The target was a DUF4258 domain-containing protein. Its modelled site combined a helical face, neighbouring strands and the adjoining loops, and the binder was a nanobody (VHH). No experimental measurements were used; all structures and binding effects were computational predictions.

Target sequence: MEPTPITDYILTPHAQWELSRRSLSEATIHAILSAPEQRFEVRPGRFVLQSKVVSAHPGKTVLVRVFVDVDRTPAEVVTAYQTSKIAKYWRDDR

Starting nanobody sequence: EVQLVESGGGLVQAGGSLGLSCSASGLTISEYIMGWYRQAPGKQREFVARIAVTGSIGYADTVKGRFTISRDNAKNTVYLQMNSLKPEDTAVYYCSSFSLGGGLYWGQGTLVTVSS

Structure prediction before any mutation:
């Protein structure tokens, strides 16, 4: 079953600052949320949407994880990060 | 150098169908998030469809059920099949690719005009 995308969202000023510090652009957030490879609830009202992407370093694939509060309209991006530890977070049944 | 070249645009009557192609070079599409955007005159470029590395697909609500994105990794080509076309689908359509280092990259676009 295809993960449901999130297209109606905002980034709070705090989330924008955190993403800038981590060198994650708003274009990255859109790319993940519009076609997530996996989506699951991490606690009531908060989902992680995540996808494998080519990293800024040559030839390396990383997982980008975007955390979104969906108990509000528009949904609010809380934070996001990239990680090389794909097996730790990747759900095999997807 | 990375290039995305769109083709297949043209004039079509409302209710008709049209297939777009995006030929990629300088990247392997199976390793990227690939997609389509469009821009109508006087409007912002808007998301249409995206296909993730695993084949997971997302569509804008305005095209869901009418448009189908697909890819042929052997030909390094992404497709957009557009059915039940409406005048509001008139736009320049852009193939896109995404990477963390480069963000969204897209080609020069192909014009689709839907007449009533």
């Amino acid at each position: 079953m295809e993960p449901t995308p999130i297209t109606d969202y905002i980034l709070t000023p705090h989330a924008q600052w955190e993403l800038s510090r981590r060198s994650l652009s708003e274009a990255t957030i859109h790319a993940i949320l519009s076609a997530p490879e996996q989506r699951f609830e991490v606690r009531p009202g908060r989902f992680v949407l995540q996808s494998k992407v080519v990293s800024a370093h040559p030839g390396k694939t990383v997982l980008v994880r975007v955390f979104v509060d969906v108990d509000r309209t528009p949904a609010e991006v809380v934070t996001a990060y990239q990680t090389s530890k794909i097996a730790k977070y990747w759900r095999d049944d997807r | 150098e990375v290039q995305l070249v769109e083709s297949g645009g043209g004039l079509v009557q409302a209710g008709g169908s049209l297939g777009l192609s995006c030929s990629a070079s300088g990247l392997t599409i199976s390793e990227y998030i690939m997609g389509w955007y469009r821009q109508a005159p006087g409007k912002q470029r808007e998301f249409v469809a995206r296909i993730a590395v695993t084949g997971s697909i997302g569509y804008a609500d305005t095209v869901k059920g009418r448009f189908t994105i697909s890819r042929d990794n052997a030909k390094n080509t992404v497709y957009l099949q557009m059915n039940s076309l409406k005048p509001e689908d008139t736009a320049v359509y852009y193939c896109s690719s995404f990477s963390l280092g480069g963000g969204l990259y897209w080609g020069q676009g192909t014009l689709v005009t839907v007449s009533s």

Residues were numbered sequentially along each chain, not by an antibody scheme. In the starting model, the binder's framework residues Tyr37 and Phe47 and its CDR2 residue Arg50 met the target helix around His30 and Ser34. CDR2 also engaged target Glu2, Pro36 and Glu37. Binder Tyr32 and Ile33 in CDR1, with Phe98 and Leu100 in CDR3, covered a hydrophobic patch around target Val53 and Val54.

The first candidate carried Y59K in CDR2, which raised predicted affinity over the starting design. Neither tyrosine nor lysine kept a stable contact with the target, so the contacts did not explain the gain. This candidate became the running best.

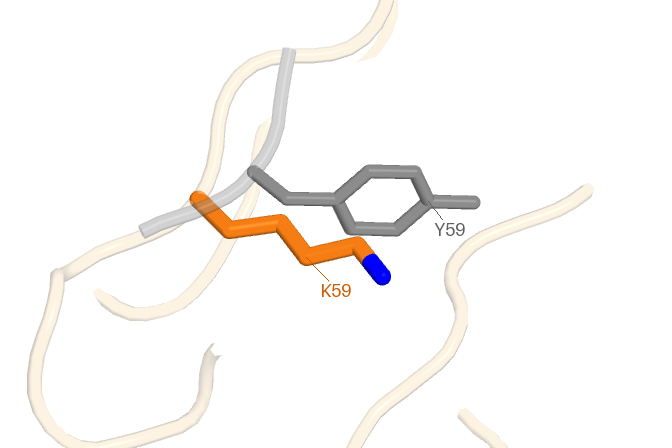
Close-up of Y59K, with the old side chain gray and the new one orange; target residues, blue in the close-ups, were too distant to draw here. In every panel, a dashed line is a polar contact in that particular model; the text counts only contacts that most of the models share.

With R50G, I57T and S99D, the binder was predicted to bind far less tightly, and the running best was kept. Binder Arg50 had hydrogen-bonded to target Ser34 and lain against Ala31 and Ala35, while binder Ile57 and Ser99 had touched target Glu2 and Val54, respectively. The candidate could not be placed reliably on the target. Removing the long arginine plausibly uncovered the helix, but its share of the loss was not isolated.

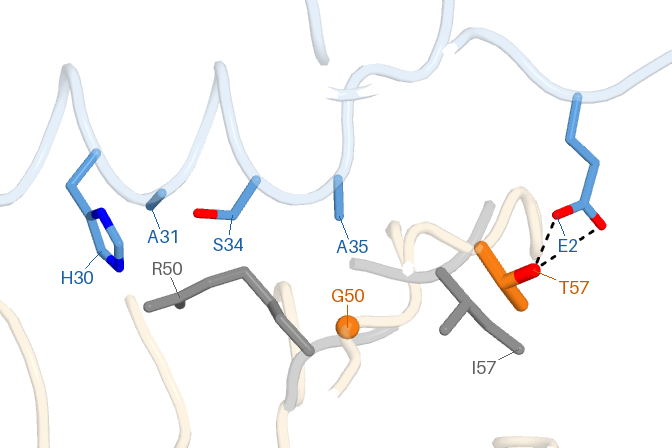
R50G and I57T, with target Glu2, His30, Ala31, Ser34 and Ala35.

Introducing G101A into CDR3 lowered the computed affinity, and the mutation was dropped. Binder Gly101 had only grazed target Ser55 and Ala56, whereas alanine rested against Ala56. A loss despite closer contact suggested that this loop benefited from the backbone freedom of glycine.

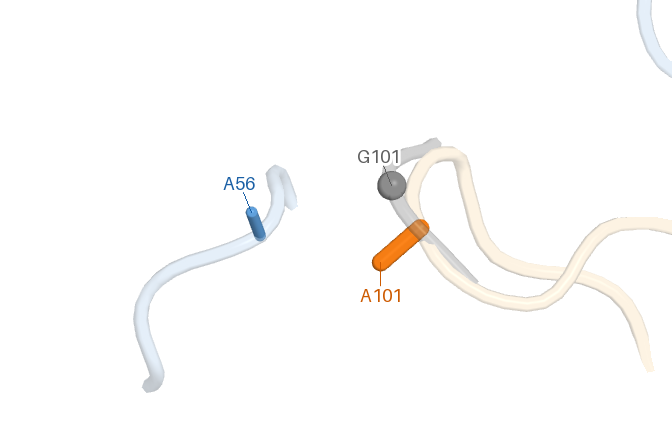
G101A beside target Ala56.

With S56A, L100I and G101D, the predicted affinity fell, and none was retained. Binder Ala56 touched target Glu37 but lacked the hydroxyl that had bonded to the target Pro36 backbone. Binder Ile100 kept the backbone hydrogen bond to target Val54 and the contact with Val53, but exchanged Thr28, Ser55, Val64 and Gln82 for Leu24. New hydrogen bonds from binder Asp101 to target Ala56 and His57 did not rescue the combination.

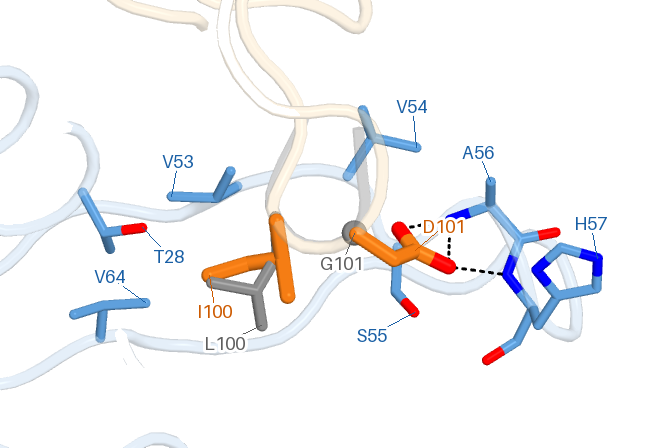
L100I and G101D, with target Thr28, Val53 through His57, and Val64.

Upon mutations Y32T and V53L, the complex was predicted to form less readily, so both were discarded. Binder Val53 in CDR2 had skimmed target Glu37 and Lys52, and the longer leucine reached target Val53 and Val54. In CDR1, however, threonine lost the tyrosine's contact with target Val54. The missing aromatic ring may have cost more than the leucine supplied, although contacts along the target helix also rearranged.

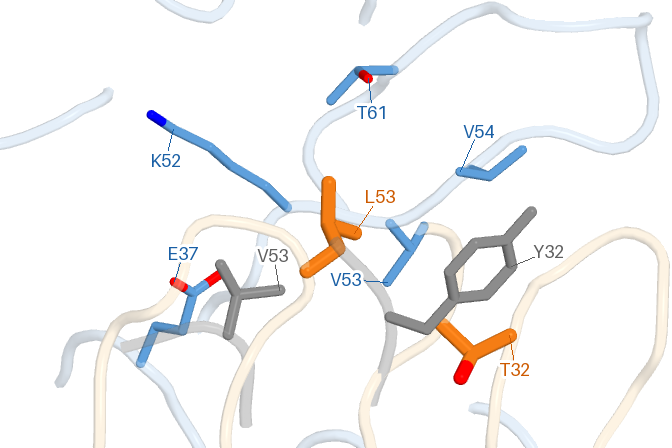
V53L and Y32T, with target Glu37, Lys52, Val53, Val54 and Thr61.

The V53I candidate was predicted to bind about as tightly as the running best and did not replace it. Isoleucine settled against target Lys52 and Val53, where the binder's valine had made only glancing contact with the target. Extra hydrophobic bulk here brought no evident benefit.

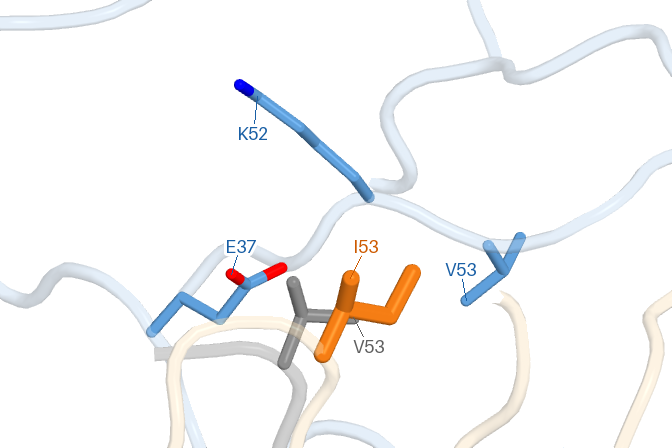
V53I, with target Glu37, Lys52 and Val53.

Together, Y32M and S56W greatly lowered predicted affinity and were rejected. Binder Tyr32 had covered target Val54, and binder Ser56 had bonded to the target Pro36 backbone. No dependable arrangement of the new complex emerged. Tryptophan may have been too large for the serine's place, but loss of the tyrosine ring could also have been responsible.

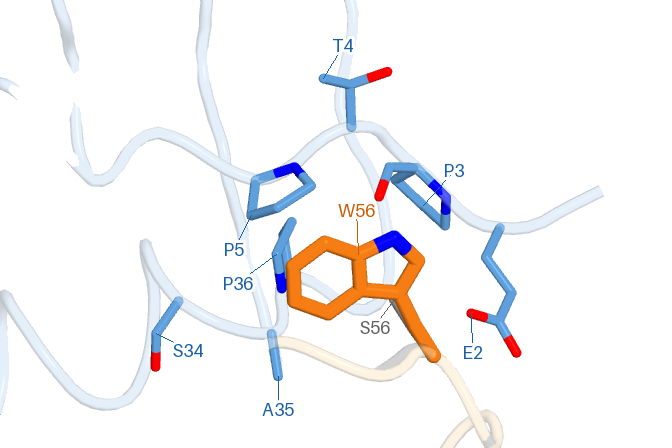
S56W laid onto the earlier design's pose, with target Glu2 through Pro5 and Ser34 through Pro36.

With S56G alone, the binder appeared in the model to bind less tightly, and serine was kept. Glycine gave up the hydrogen bond to the target Pro36 backbone and merely brushed Ala35. Binder Arg50 gained a bond to target His30, and binder Phe98 reached target Ala27, without offsetting the loss. A small polar side chain therefore seemed to suit this CDR2 position.

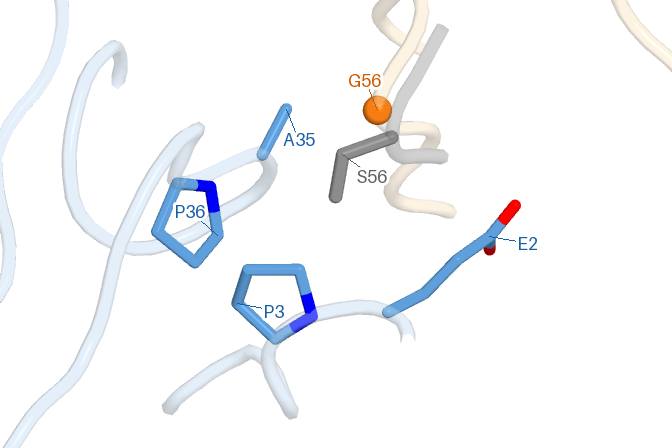
S56G, with target Glu2, Pro3, Ala35 and Pro36.

Introducing S30T and S99N raised the predicted affinity, and both joined Y59K in the running best. Binder position 30 in CDR1 made no lasting target contact with either side chain, and binder Asn99 lay against target Val54 as serine had. Elsewhere, binder Arg50 left target Ala31 and bonded to the backbone of Ala35 and Pro36, while binder Val53 met target Lys52. The benefit may have been indirect and could not be assigned to either mutation.

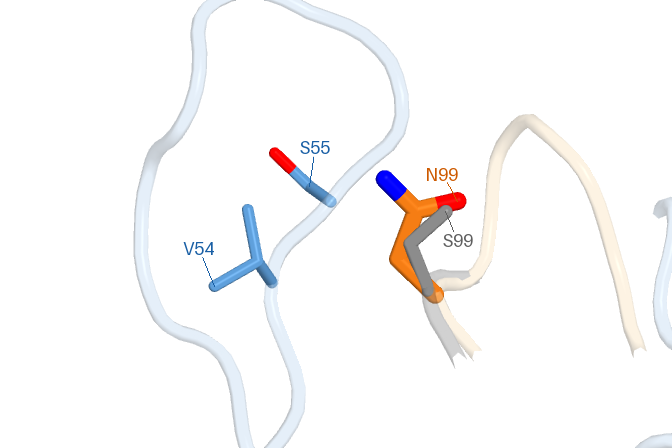
S99N beside target Val54 and Ser55.

With I57F and F98M, the computed affinity fell sharply, and the running best stood. Binder Ile57 had been in marginal contact with target Glu2, whereas binder Phe98 had bridged target Thr28 and Ala31 in the helix and Val53 in the strand. The candidate's binding geometry was uncertain. Flexible methionine was plausibly a poor substitute for that rigid ring, though the bulkier binder Phe57 may have contributed.

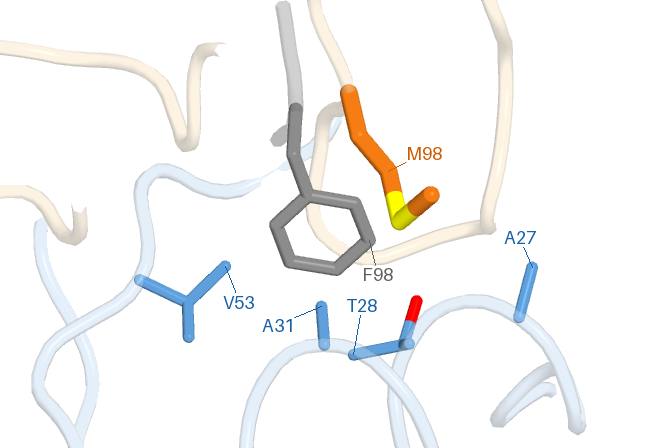
F98M, with target Ala27, Thr28, Ala31 and Val53.

Upon I29V, T54S and the reversion N99S, the complex was predicted to form more readily, and this candidate became the running best. Binder Ser54 held target Glu37 through a backbone hydrogen bond, in place of threonine's side-chain bond, and no longer touched target Lys52. Binder position 29 in CDR1 still had no persistent contact, and binder Ser99 remained on target Val54. The nanobody shifted, bringing its Tyr32, Ile33 and Phe47 onto target Val54, Val53 and His30, respectively, while giving up some other contacts around the helix. This reseating may have underlain the gain, but no single mutation could be credited.

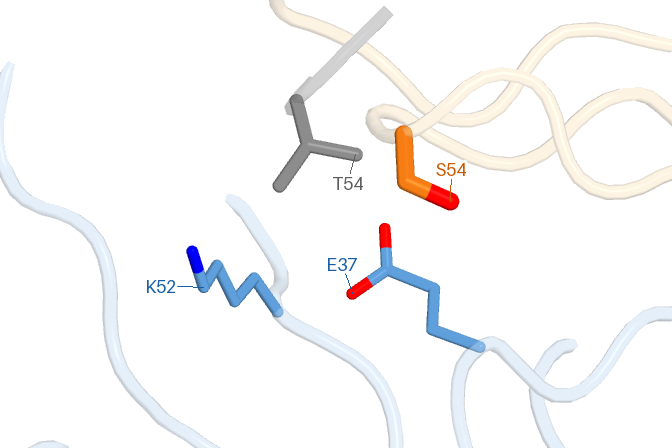
T54S beside target Glu37 and Lys52.

The candidate with the reversions S54T and K59Y was predicted to bind far less tightly than the running best and was set aside. Binder Thr54 still touched target Glu37 but lacked the backbone hydrogen bond, and binder Tyr37 gained a bond to target His30. Binder position 59 again formed no stable contact. The result agreed with the earlier advantage of lysine there, though the contacts hardly accounted for so large a loss.

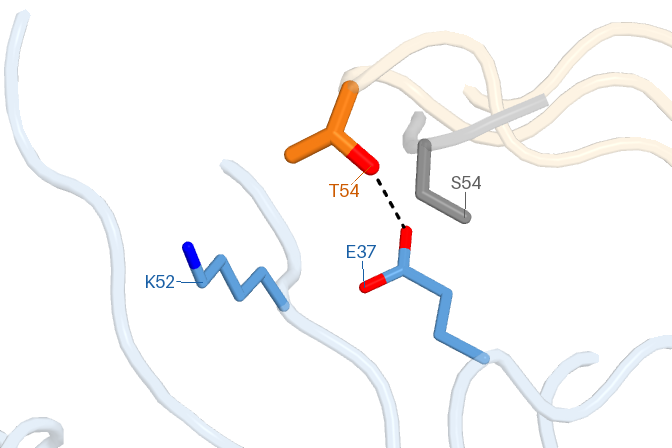
S54T beside target Glu37 and Lys52.

The CDR2 mutations R50M, A52N and S56R lowered predicted affinity and were not adopted. Binder Met50 preserved the packing against target Ala31 and Ala35 but could not reproduce arginine's hydrogen bonds to His30 and Ser34. Binder Asn52 and Arg56 bonded to the target backbone at Ala35 and Glu37, respectively, while binder Val53 and Ser54 lost their backbone bonds to target Glu37. The new polar network was apparently a poorer fit than the old one.

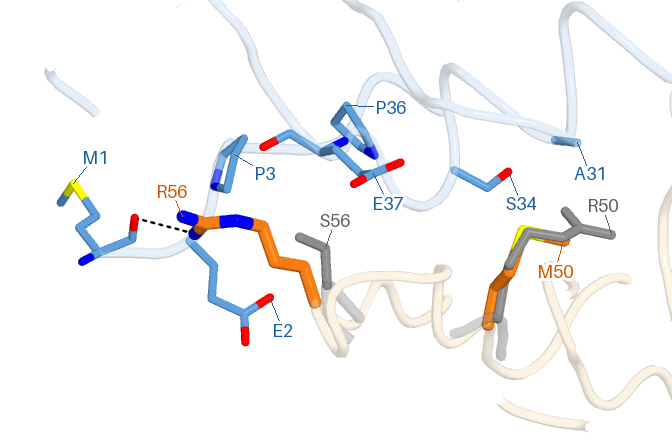
S56R and R50M, with target residues including Pro3, Ala31, Ser34 and Glu37.

With F98P and S99N in CDR3, the modelled binder appeared to bind much less tightly, and neither was carried forward. Binder Phe98 had spanned target Ala27, Thr28, Ala31 and Val53, with binder Ser99 resting on target Val54. The candidate found no well-defined position on the target. Because asparagine at position 99 had been tolerated earlier, proline was the likelier cause, as it both removed the aromatic ring and constrained the backbone.

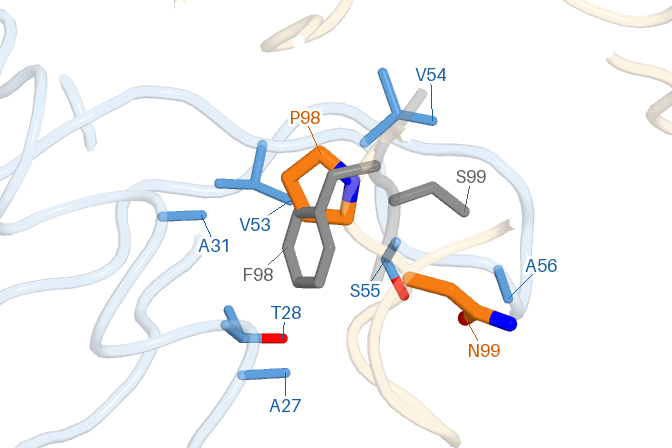
F98P and S99N, with target Ala27, Thr28, Ala31 and Val53 through Ala56.

Introducing Y32R, R50G and I57N greatly lowered the computed affinity, leaving the running best unchanged. Binder Arg32 did not maintain the contact with target Val54, and binder Gly50 kept only a faint touch on target Ala35 in place of arginine's hold on the helix. Binder Asn57 retained the backbone bond to target Glu2. This pointed toward the first two mutations, without separating them.

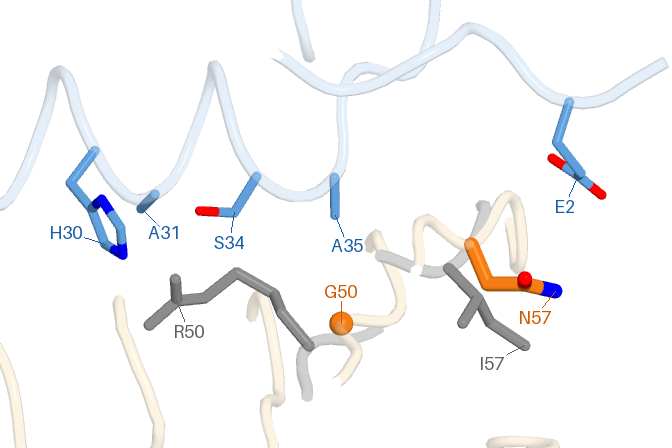
R50G and I57N, with target Glu2, His30, Ala31, Ser34 and Ala35.

With S54I and L100I, the predicted affinity stayed about where it was, and the running best was retained. Binder Ile54 kept the backbone hydrogen bond to target Glu37 and additionally reached target Trp90. Binder Ile100 preserved most of leucine's contacts, losing target Gln82 but adding a backbone bond to target Ala56. Both positions seemed able to accept isoleucine while their backbone bonds survived, although opposing effects could have cancelled.

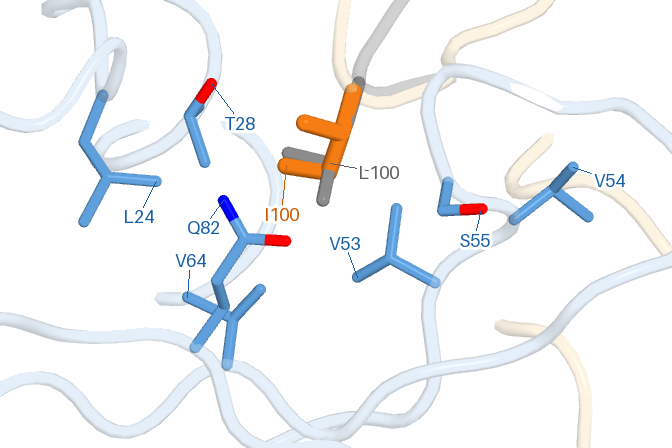
L100I, with target Leu24, Thr28, Val53 through Ser55, Val64 and Gln82.

Upon G55F in CDR2, the complex was predicted to form far less readily, and glycine was kept. Binder Gly55 had lightly touched target Glu2, and phenylalanine found no consistent partner on the target. Nearby, binder Val53 lost its backbone bond to target Glu37, while binder Ser54 gained a side-chain bond to it. Glycine probably permitted a loop shape that presented the backbone to this glutamate.

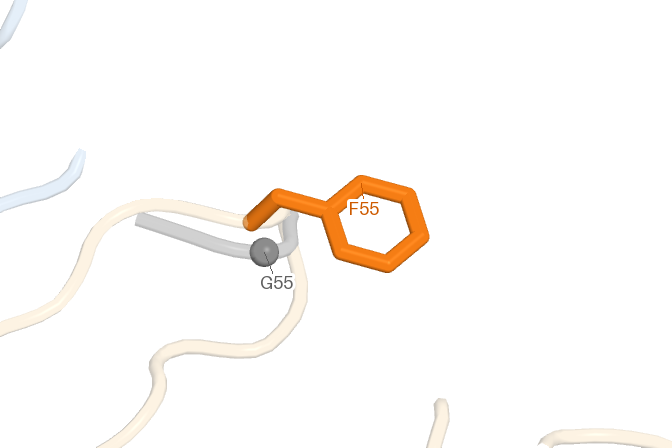
G55F, with no target residue near enough to be drawn.

The Y32G candidate was predicted to bind far less tightly than the running best and was discarded. Removing this CDR1 side chain abolished its contact with target Val54, and the nanobody shifted. Binder Phe47 moved from target His30 and Ser34 to Ala35, and binder Arg50 exchanged its bond to target His30 for one to the Ala35 backbone. This single mutation suggested that the tyrosine ring both covered the valine and helped orient the binder, consistent with the losses in every other candidate that replaced it.

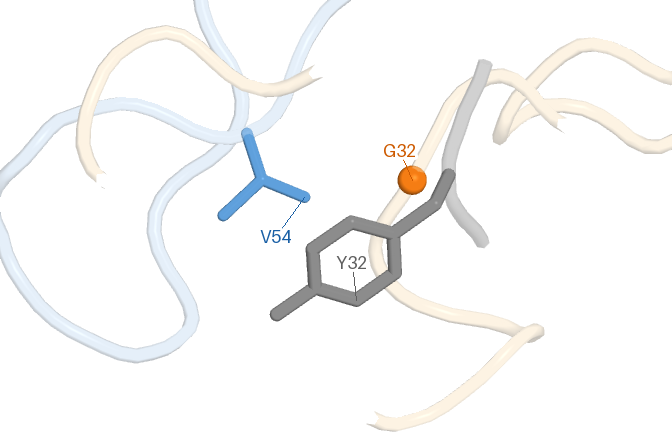
Y32G beside target Val54.

The best design overall was the candidate produced by I29V, T54S and N99S. It differed from the starting nanobody by I29V, S30T, T54S and Y59K, and it was predicted to bind far more tightly, with a confidently modelled interface.

Final nanobody sequence: EVQLVESGGGLVQAGGSLGLSCSASGLTVTEYIMGWYRQAPGKQREFVARIAVSGSIGKADTVKGRFTISRDNAKNTVYLQMNSLKPEDTAVYYCSSFSLGGGLYWGQGTLVTVSS

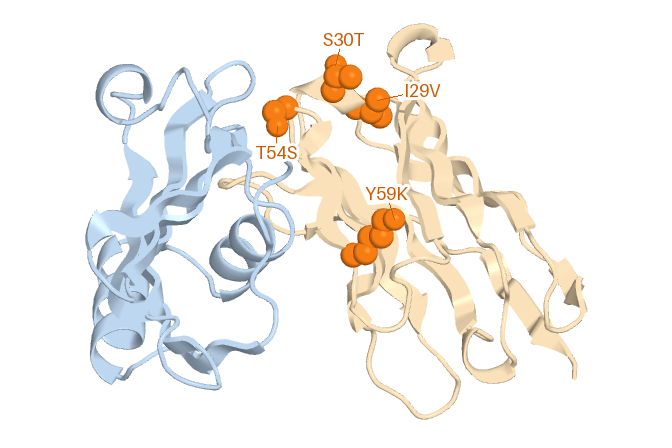
The final complex, with the target pale blue, the binder pale orange and the side chains that differed from the start as orange spheres.

Taken together, the predictions favored a binder that covered the target's hydrophobic strand and held the adjacent helix. On the strand, they favored aromatic binder Tyr32 over target Val54 and aliphatic binder Ile33 on target Val53. A branched aliphatic residue at binder position 100 packed alongside and paired its backbone with target Val54, while the ring of binder Phe98 bridged strand and helix. On the helix, binder Arg50 combined packing with hydrogen bonds to target His30 and Ser34, supported by binder Phe47 and, at target Ala27, binder Leu104.

In CDR2, the predictions favored backbone hydrogen bonds from binder positions 53 and 54 to target Glu37, with glycine at binder position 55 and small, polar serine at 56. They also favored binder Lys59 over tyrosine, for reasons the contacts did not reveal. They argued against removing the binder's rings at positions 32 and 98, shortening its Arg50, or replacing its Gly55 or Gly101, although positions 50 and 98 were changed only in combination with others. Added bulk or extra contacts alone did not raise predicted affinity.